# Fitting a minibinder to the strands of a Lactobacillus ATPase domain

A site rich in β-strands poses a double chemical problem: its backbone needs hydrogen-bond partners, while its nonpolar side chains need cover that does not bury nearby charges unpaired. Here such a site belonged to an AAA-type ATPase core domain-containing protein from Lactobacillus, and the binder was a 64-residue miniprotein. All structures and binding effects were model predictions, and experiments might show otherwise.

Target: MSKKDTVIFELSRGMQQIIAICCALISKPKFLVLDEPTLGLDIEAVETVERILKTLASEGVAILLTTHELAFAQRIADQILLIKKGRLIYSGSKADCLDKFNQEKFITVQFSQALSNNQRAVLESIAKIISINNTTYQLVLSNRKNLSHLLKFLTQFKLMDLKTKNKGLNEVVDFYMKGKNEDGSIKSGISA

Starting binder: MLFFFPNSKYSKIIAAIAKKVKDEFSEEDDDELFNELVKQFPEYLEKHEDSIEYLVLVILRKKQ

This is the structural model for those sequences.
């Protein structure tokens, strides 16, 4: 039996949440405080809540919310506060936080053909090769300024695929959880 | 105007902080109240020293 067959007073958790937010908007609030606004919602309801909140912010409404849903936080946040065991470990813009964790650029390149030894040596002068699987190379740029040099080098080849991987809030939080610093400091020397 | 939707065990903490800030800054406009709430939230959590594994406070605020 699906929720579509439910009588109206048994509305889904997601629809109840969306209605509550919409009702609060009638008063045209200047700011809004939400506690776990996506807790227990399915993916479609989360997306709807997200769109509503982004629209409100674009209209000048200030929003403070709590969440454990890191993907949601990453998609909507302008600023974040990370709190671990009651201690503030980061406060500032989301963009600055992620930028500090993404000083190294992770790049995967799939070439149409394997590189010659000479071509590989040139690539190694630009970026660190982490692994090679057939014609797929996983690279690290330790200096973001070298990205243009890498792209210029890559224009000489037929590429099948080019992907970058950026660390998100999941990776940031995992870093703090695995770091085991008792005072909450950043283990790798990156600080807010 | 302060609105919130309590959905978790933190709702009482959020309400307490909001009440504290509103009582202490009763003559300020909504923008100043919001800024003060954001400022005091972490301090209040530290005083309540508990088993919170982690929590993300998200601020969504666009100028214009």
């Amino acid at each position: 039996m699906s929720k579509k067959d439910t009588v109206i007073f048994e509305l889904s958790r997601g629809m109840q949440q969306i209605i509550a937010i919409c009702c609060a908007l009638i008063s045209k609030p200047k700011f809004l405080v939400l506690d776990e606004p996506t807790l227990g919602l399915d993916i479609e309801a989360v997306e709807t809540v997200e769109r509503i909140l982004k629209t409100l912010a674009s209209e000048g409404v200030a929003i403070l919310l709590t969440t454990h849903e890191l993907a949601f936080a990453q998609r909507i946040a302008d600023q974040i506060l990370l709190i671990k065991k009651g201690r503030l470990i980061y406060s500032g813009s989301k963009a600055d936080c992620l930028d500090k964790f993404n000083q190294e650029k992770f790049i995967t390149v799939q070439f149409s053909q394997a590189l010659s030894n000479n071509q590989r040596a040139v690539l190694e002068s630009i970026a660190k090769i982490i692994s090679i699987n057939n014609t797929t190379y996983q690279l690290v740029l330790s200096n973001r300024k070298n990205l243009s040099h890498l792209l210029k080098f890559l224009t000489q080849f037929k590429l099948m695929d080019l992907k970058t991987k950026n660390k998100g809030l999941n990776e940031v939080v995992d870093f703090y959880m695995k770091g085991k610093n008792e005072d909450g400091s950043i283990k790798s020397g990156i600080s807010a | 105007m302060l609105f919130f939707f309590p959905n978790s065990k933190y709702s009482k903490i959020i309400a307490a902080i909001a009440k504290k800030v509103k009582d202490e800054f009763s003559e300020e406009d909504d923008d100043e109240l919001f800024n003060e709430l954001v400022k005091q939230f972490p301090e209040y959590l530290e005083k309540h020293e508990d088993s919170i594994e982690y929590l993300v406070l998200v601020i969504l605020r666009k100028k214009q």

The binder laid its N-terminal loop along the target's Val33 to Glu36, its second helix across the target's Phe31 and Leu64, and its C-terminal strand between two target strands. Each trial made replacements in the reference, meaning the best binder up to that point.

## The binder's strand and its surroundings

Trial 1 made Val56→Ser, which according to the prediction left the binder about as good at holding the target. Valine had packed against the target's Leu70 and Leu82. Serine lost that packing but kept the backbone hydrogen bond to the target's Thr67, while the binder's Leu60 gained contact with the target's Lys54. Valine's packing seemed dispensable, and the reference stayed unchanged.

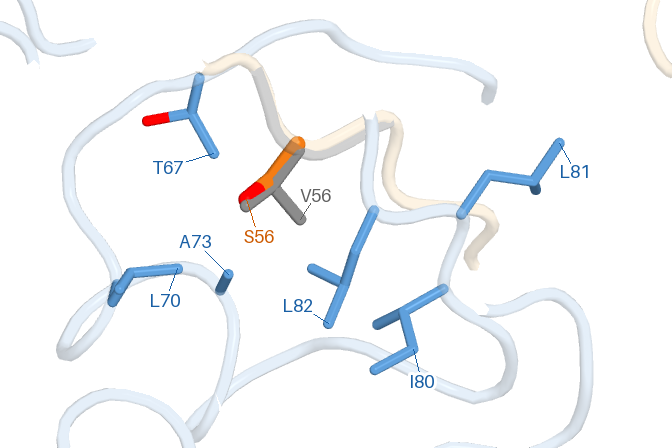
Val56→Ser near the target's Thr67, Leu70 and Leu82, with the old side chain gray, the new one orange and target residues blue. Here and below, any dashes link polar atoms that lie close in one sampled model; the text follows the consensus of the predictions, so the two can differ.

Trial 2 combined Tyr10→Ala, Phe41→Tyr and Leu57→Glu, and the computed outcome was a greatly destabilized complex. No reliable pose emerged. In the reference, Tyr10 had touched the target's His68, Phe41 its Leu64, and Leu57 its Leu64, Thr66, Leu81 and Ile83. A carboxylate would plausibly be costly in that largely nonpolar cluster, but the three effects could not be separated. The set was dropped.

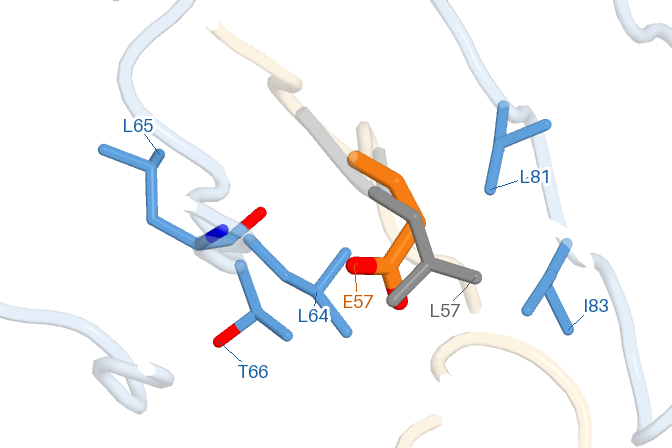
Leu57→Glu among the target's Leu64, Thr66, Leu81 and Ile83.

In trial 3, the sequence containing Phe5→Val, Tyr54→Asp and Ile59→Val was predicted to bind more tightly. Phe5 had packed against the target's Ala20, Ile21 and Leu34. Valine kept only Leu34 but formed backbone hydrogen bonds with the target's Val33 and Asp35, perhaps because β-branched residues favor an extended chain.

Asp54 gave up tyrosine's packing on the target's His68 and Val173, touched its Lys84 and hydrogen-bonded to its Lys85 backbone, a setting that may suit an acid. Val59 lost the target's Leu81 but kept its backbone pairing. Some backbone bonds elsewhere disappeared, and no single replacement could be credited. All three entered the reference.

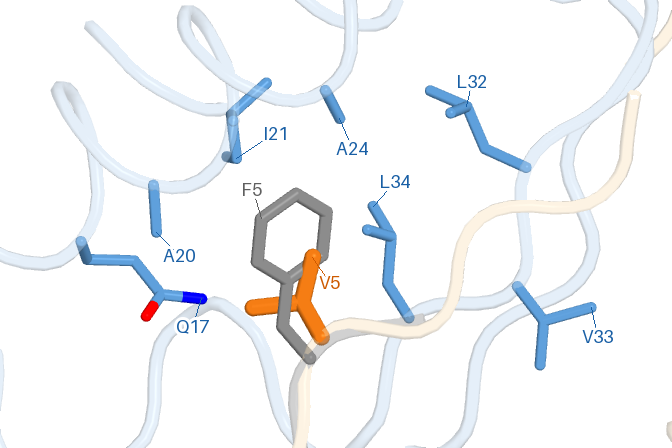
Phe5→Val beside the target's Ala20, Ile21, Val33 and Leu34.

Trial 4 was Leu55→Ala: modelled binding deteriorated relative to the reference. Both residues made the same backbone hydrogen bond with the target's Ile83, so the local contacts did not explain the decline. Elsewhere, the binder's Phe41 left the target's Leu64 and its Lys62 reached the target's Ser58, hinting at a shift in fit. Leucine stayed.

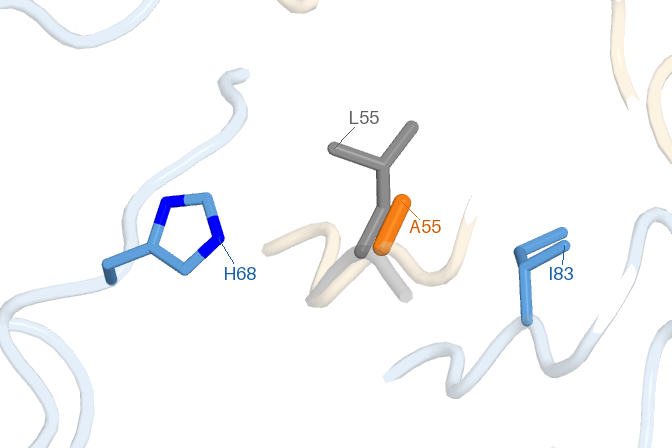
Leu55→Ala near the target's His68 and Ile83.

In trial 5, Phe4→Leu, Leu60→Asp and Lys62→Ala, placed together in the reference, shifted predicted binding very unfavorably. The complex could not be modelled with confidence. Phe4 had covered the target's Val33 and Asp35, whereas Lys62 had only grazed the surface. Leu60 had nestled among the target's Leu53, Lys54, Ala57, Ile63 and Ile76, where aspartate would probably shed water with little compensation. That suspicion was not tested separately, and none of the three was kept.

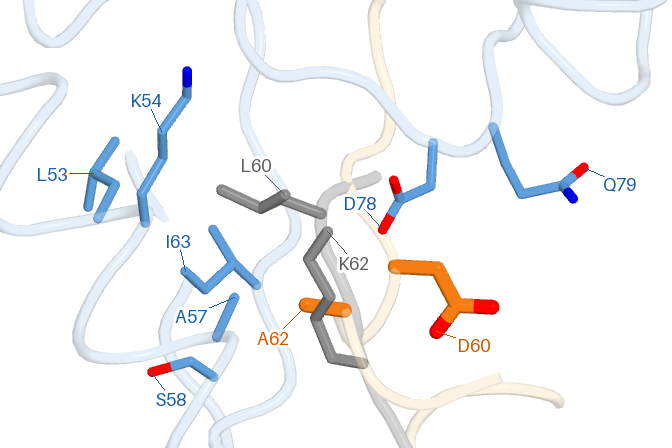
Leu60→Asp and Lys62→Ala near the target's Leu53, Ala57, Ile63 and Asp78.

Trial 6 considered Val56→Ile with Leu60→Ile, a pair that improved computed binding. In this reference, Val56 had packed only on the target's Leu82, and the longer isoleucine also reached its Thr67 and Leu70. Ile60 kept the target's Ile63 and Ile76 but released its Leu53, Lys54 and Ala57. Fuller packing at 56 or isoleucine's strand preference at 60 might have helped, although serine's earlier tolerance argued against a strict need for bulk at 56. Both were carried forward.

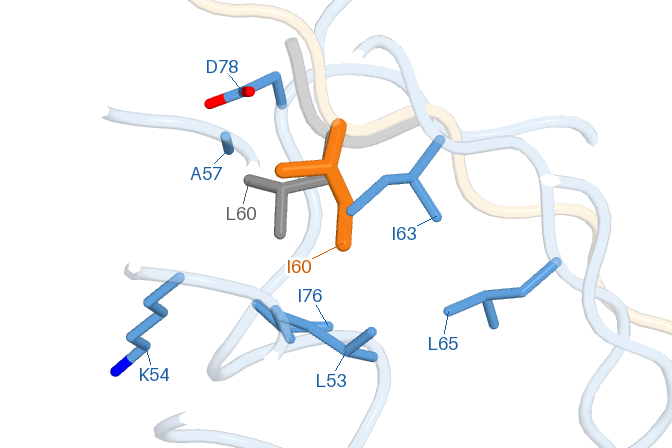
Leu60→Ile among the target's Leu53, Ala57, Ile63 and Ile76.

## The second helix, the strand's entrance and the N-terminal loop

Trial 7 paired Pro6→Leu with Phe34→Leu, which by the prediction made the binder far worse at holding the target. Position 6 only brushed the target's Asp35 with either residue. Phe34 had spanned the target's Phe31, Ala62, Ile63 and Leu64, but leucine reached only Phe31. The binder's Phe4, Ser8 and Glu46 also lost contacts, though its Arg61 gained a hydrogen bond. The broad ring probably mattered, but removing proline could also have loosened the loop. The pair was discarded.

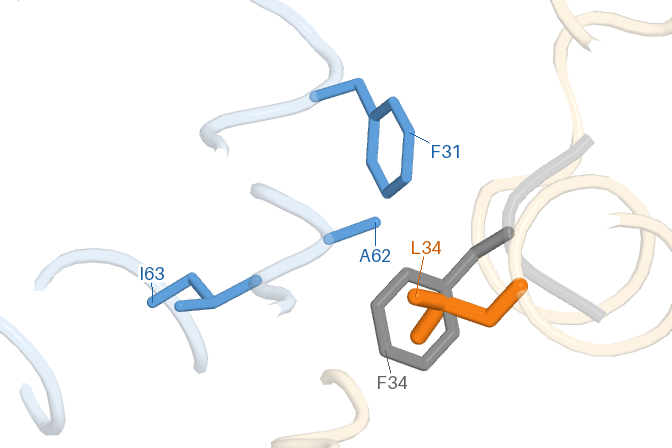
Phe34→Leu by the target's Phe31, Ala62 and Ile63, with the old binder laid onto the new pose.

Trial 8 made Leu55→Ala in the updated reference, and the predicted outcome was a less stable complex. Here leucine had packed on the target's Thr66, which alanine failed to reach, although the backbone bond to the target's Ile83 survived. Since alanine had also fared worse without that Thr66 contact to lose, leucine may have supported the strand's placement more generally. It was retained.

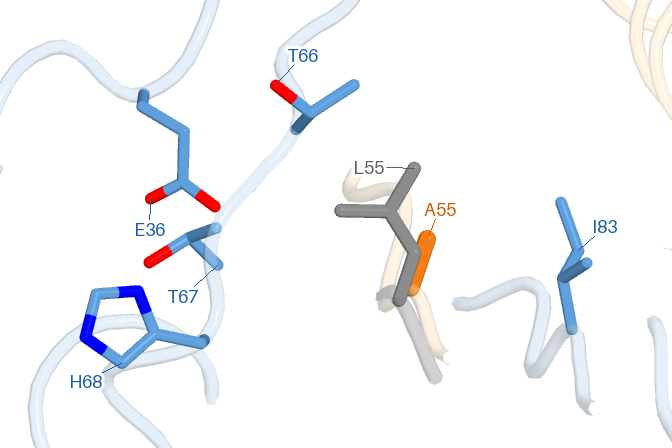
Leu55→Ala near the target's Thr66, His68 and Ile83.

In trial 9, the sequence containing Phe3→Tyr and Leu55→Ala bound more loosely in the model. Tyr3 kept phenylalanine's backbone bonds and its packing on the target's Ala24, while exchanging the target's Pro29 for Leu32. Ala55 again lost the target's Thr66. Alanine alone had already caused a decline, so tyrosine's own effect remained uncertain. Neither was adopted.

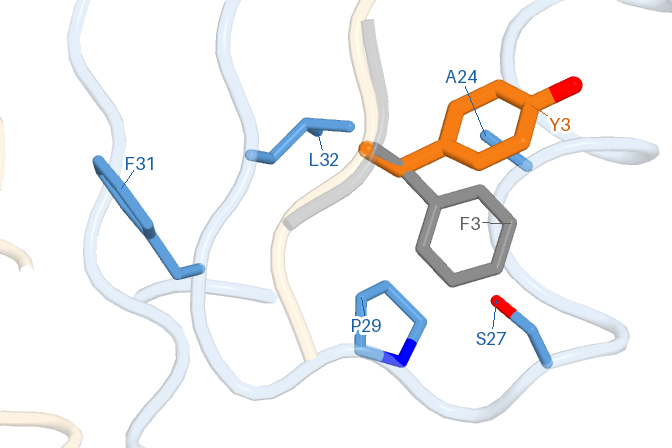
Phe3→Tyr near the target's Ala24, Pro29, Phe31 and Leu32.

## The chain ends and the loop before the strand

Trial 10 was Gln64→Asn: predicted binding held about steady. Neither amide made lasting contact with the target, so shortening the binder's terminal side chain presumably mattered little. Glutamine remained.

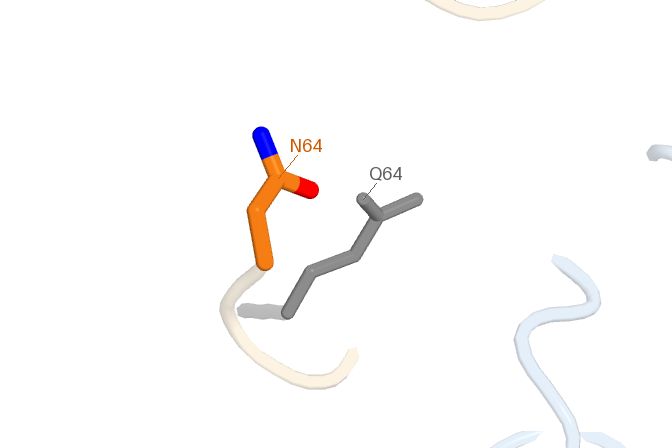
Gln64→Asn, with no target residue close enough to be drawn.

In trial 11, Asp54→Glu, when placed in the reference, left computed binding roughly where it was. Glutamate kept the backbone bond to the target's His68 and the packing on its Met177, but lost aspartate's contacts with the target's Lys84 and Lys85. The binder's Ser11 also lost a hydrogen bond to the target's Asp35. Those interactions apparently counted for little. Aspartate stayed.

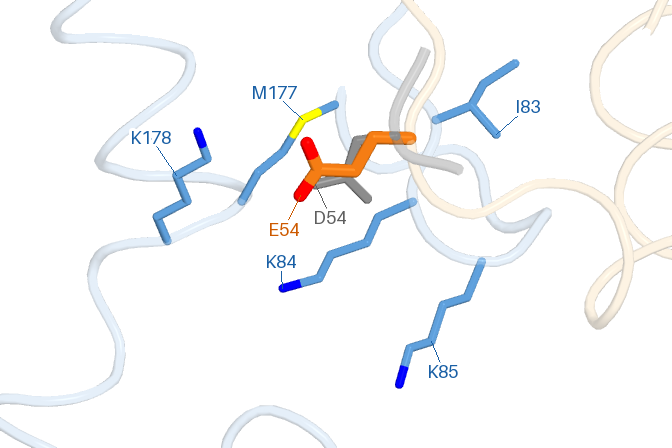
Asp54→Glu near the target's Lys84, Lys85 and Met177.

Trial 12 considered Leu2→Pro, which improved predicted binding. Leucine had packed on the target's Phe31 and Val33, whereas proline made no persistent contact. The binder's Met1 and Phe3 lost backbone bonds to the target's Phe31, and its Ser11 lost the bond to the target's Asp35. These losses could not account for the gain; proline's restriction of the backbone was one possible reason. Pro2 joined the reference.

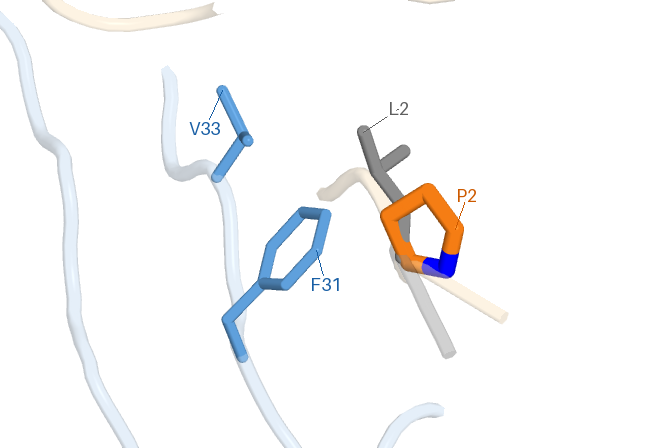
Leu2→Pro beside the target's Phe31 and Val33.

## Around the target's Asp35 and Leu65

Trial 13 combined Pro6→Ile, Val38→Ile and Val58→Ala, which according to the prediction left the binder much worse at holding the target. No dependable pose was obtained. Pro6 had scarcely met the target's Asp35, Val38 had touched its Leu81, and Val58 had packed against its Leu65, Ala73 and Ala77. Alanine might have underfilled that pocket, but this was also another poor result involving the loss of Pro6. The cause stayed unresolved and the reference unchanged.

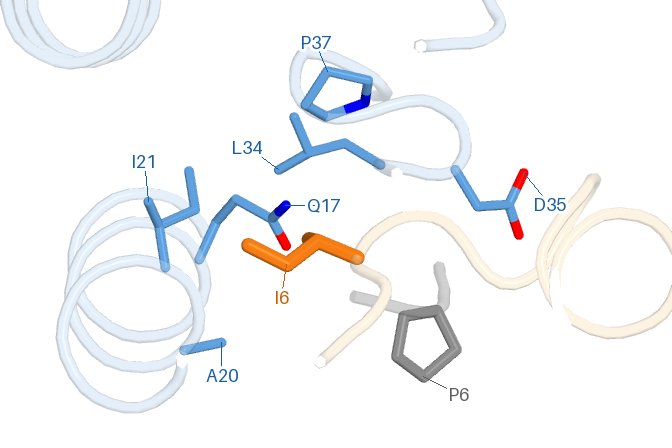
Pro6→Ile near the target's Leu34, Asp35 and Pro37, with the variant laid onto the earlier design's pose.

Trial 14 made Ile14→Leu, and the modelled outcome was a more stable complex. Both isomers packed on the target's Asp35, and the differences lay elsewhere. The binder's Phe41 reached the target's Val33, its Pro42 reached the target's Ile83, and its Glu46 formed a salt bridge with the target's Arg87. Meanwhile, the binder's Leu37 and Ile56 lost the target's Leu64 and Thr67, respectively. Leucine, which suits helices better, may have let the binder's helices settle differently. It was carried forward.

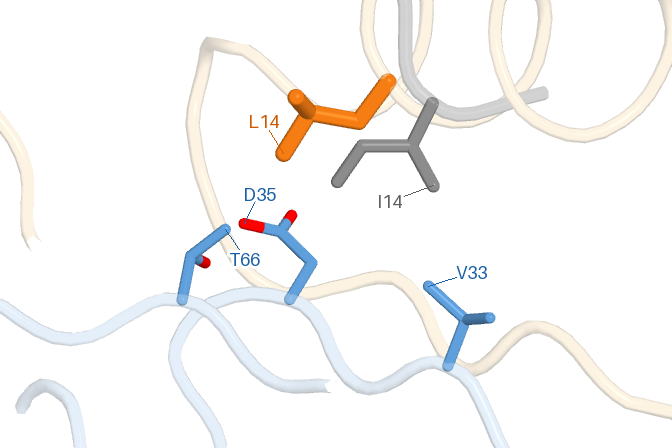
Ile14→Leu near the target's Val33, Asp35 and Thr66.

In trial 15, the sequence containing Phe4→Ala, Ser8→Gly and Ser11→Ala was predicted to bind far more loosely. Phe4's packing on the target's Val33 and Asp35 shrank to a faint touch on Val33. Gly8 lost serine's hydrogen bonds to the target's Asp35 and its packing on the target's Glu36, and the binder's Val5 lost a backbone bond. Ala11 engaged that same Asp35 more closely than serine had, and the helices gained some packing, apparently without compensating. The loop had probably lost its anchoring, though no replacement was isolated. All were rejected.

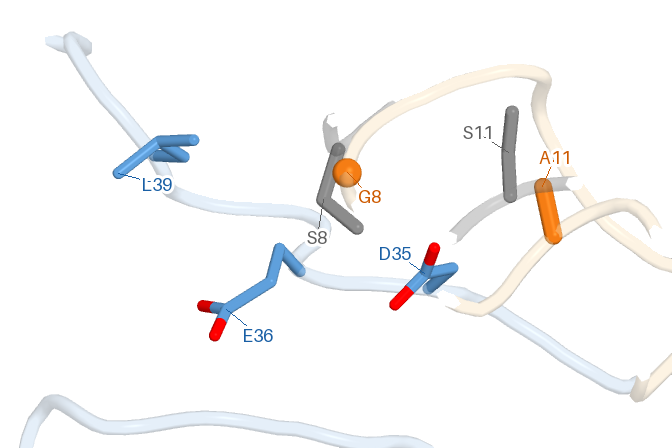
Ser8→Gly and Ser11→Ala near the target's Asp35, Glu36 and Leu39.

Trial 16 was Val58→Glu: predicted binding deteriorated sharply. No trustworthy pose remained. Valine had paired its backbone with the target's Leu65 and fitted against the target's Leu65, Ala73 and Ala77. Glutamate was probably too long and too polar for this small nonpolar pocket. Valine stayed.

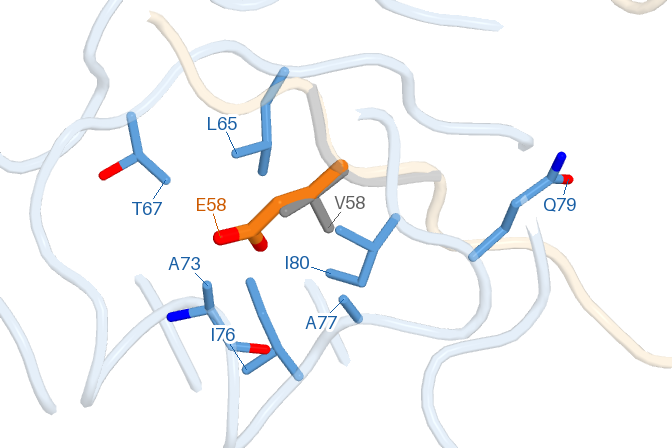
Val58→Glu among the target's Leu65, Ala73, Ile76 and Ala77.

## What this target wants from a binder

The best design was the reference established in trial 14. It carried Leu2→Pro, Phe5→Val, Ile14→Leu, Tyr54→Asp, Val56→Ile, Ile59→Val and Leu60→Ile, had a confidently modelled interface, and was predicted to bind far better than the starting binder.

Final binder: MPFFVPNSKYSKILAAIAKKVKDEFSEEDDDELFNELVKQFPEYLEKHEDSIEDLILVVIRKKQ

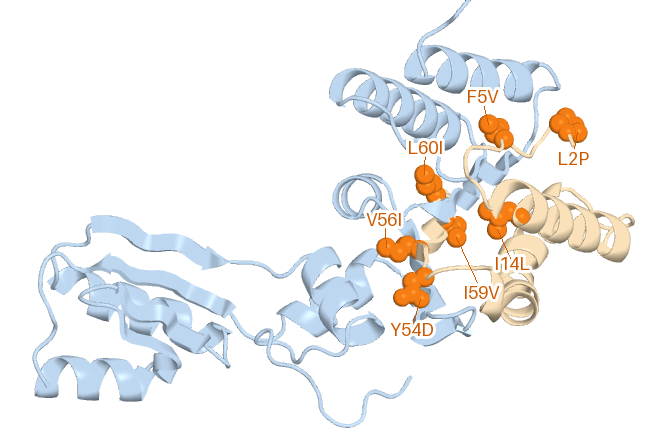
The whole final complex, with the target pale blue, the binder pale orange and side chains that differ from the start as orange spheres.

The predictions favored a nonpolar strand at binder positions 55 to 60, hydrogen-bonded to the target's backbone on both sides. The clearest evidence supported leucine over alanine at 55 and valine over glutamate at 58. Grouped trials suggested keeping Leu57, using isoleucine at 56 and 60, and avoiding acids at 57 and 60, where the target offered mostly nonpolar partners.

In the N-terminal loop, the predictions favored proline at 2 and, less certainly, an aromatic at 4, a compact β-branched residue at 5, proline at 6 and a serine at 8 to hydrogen-bond with the target's Asp35. In the helices, they favored leucine at 14 and probably a broad aromatic ring at 34, over the target's Phe31 and Leu64. Binder position 54 accepted either acid, 56 tolerated serine, and 64 accepted either amide. Above all, the predictions favored keeping the backbone pairing intact and keeping charge out of the nonpolar pockets beside it.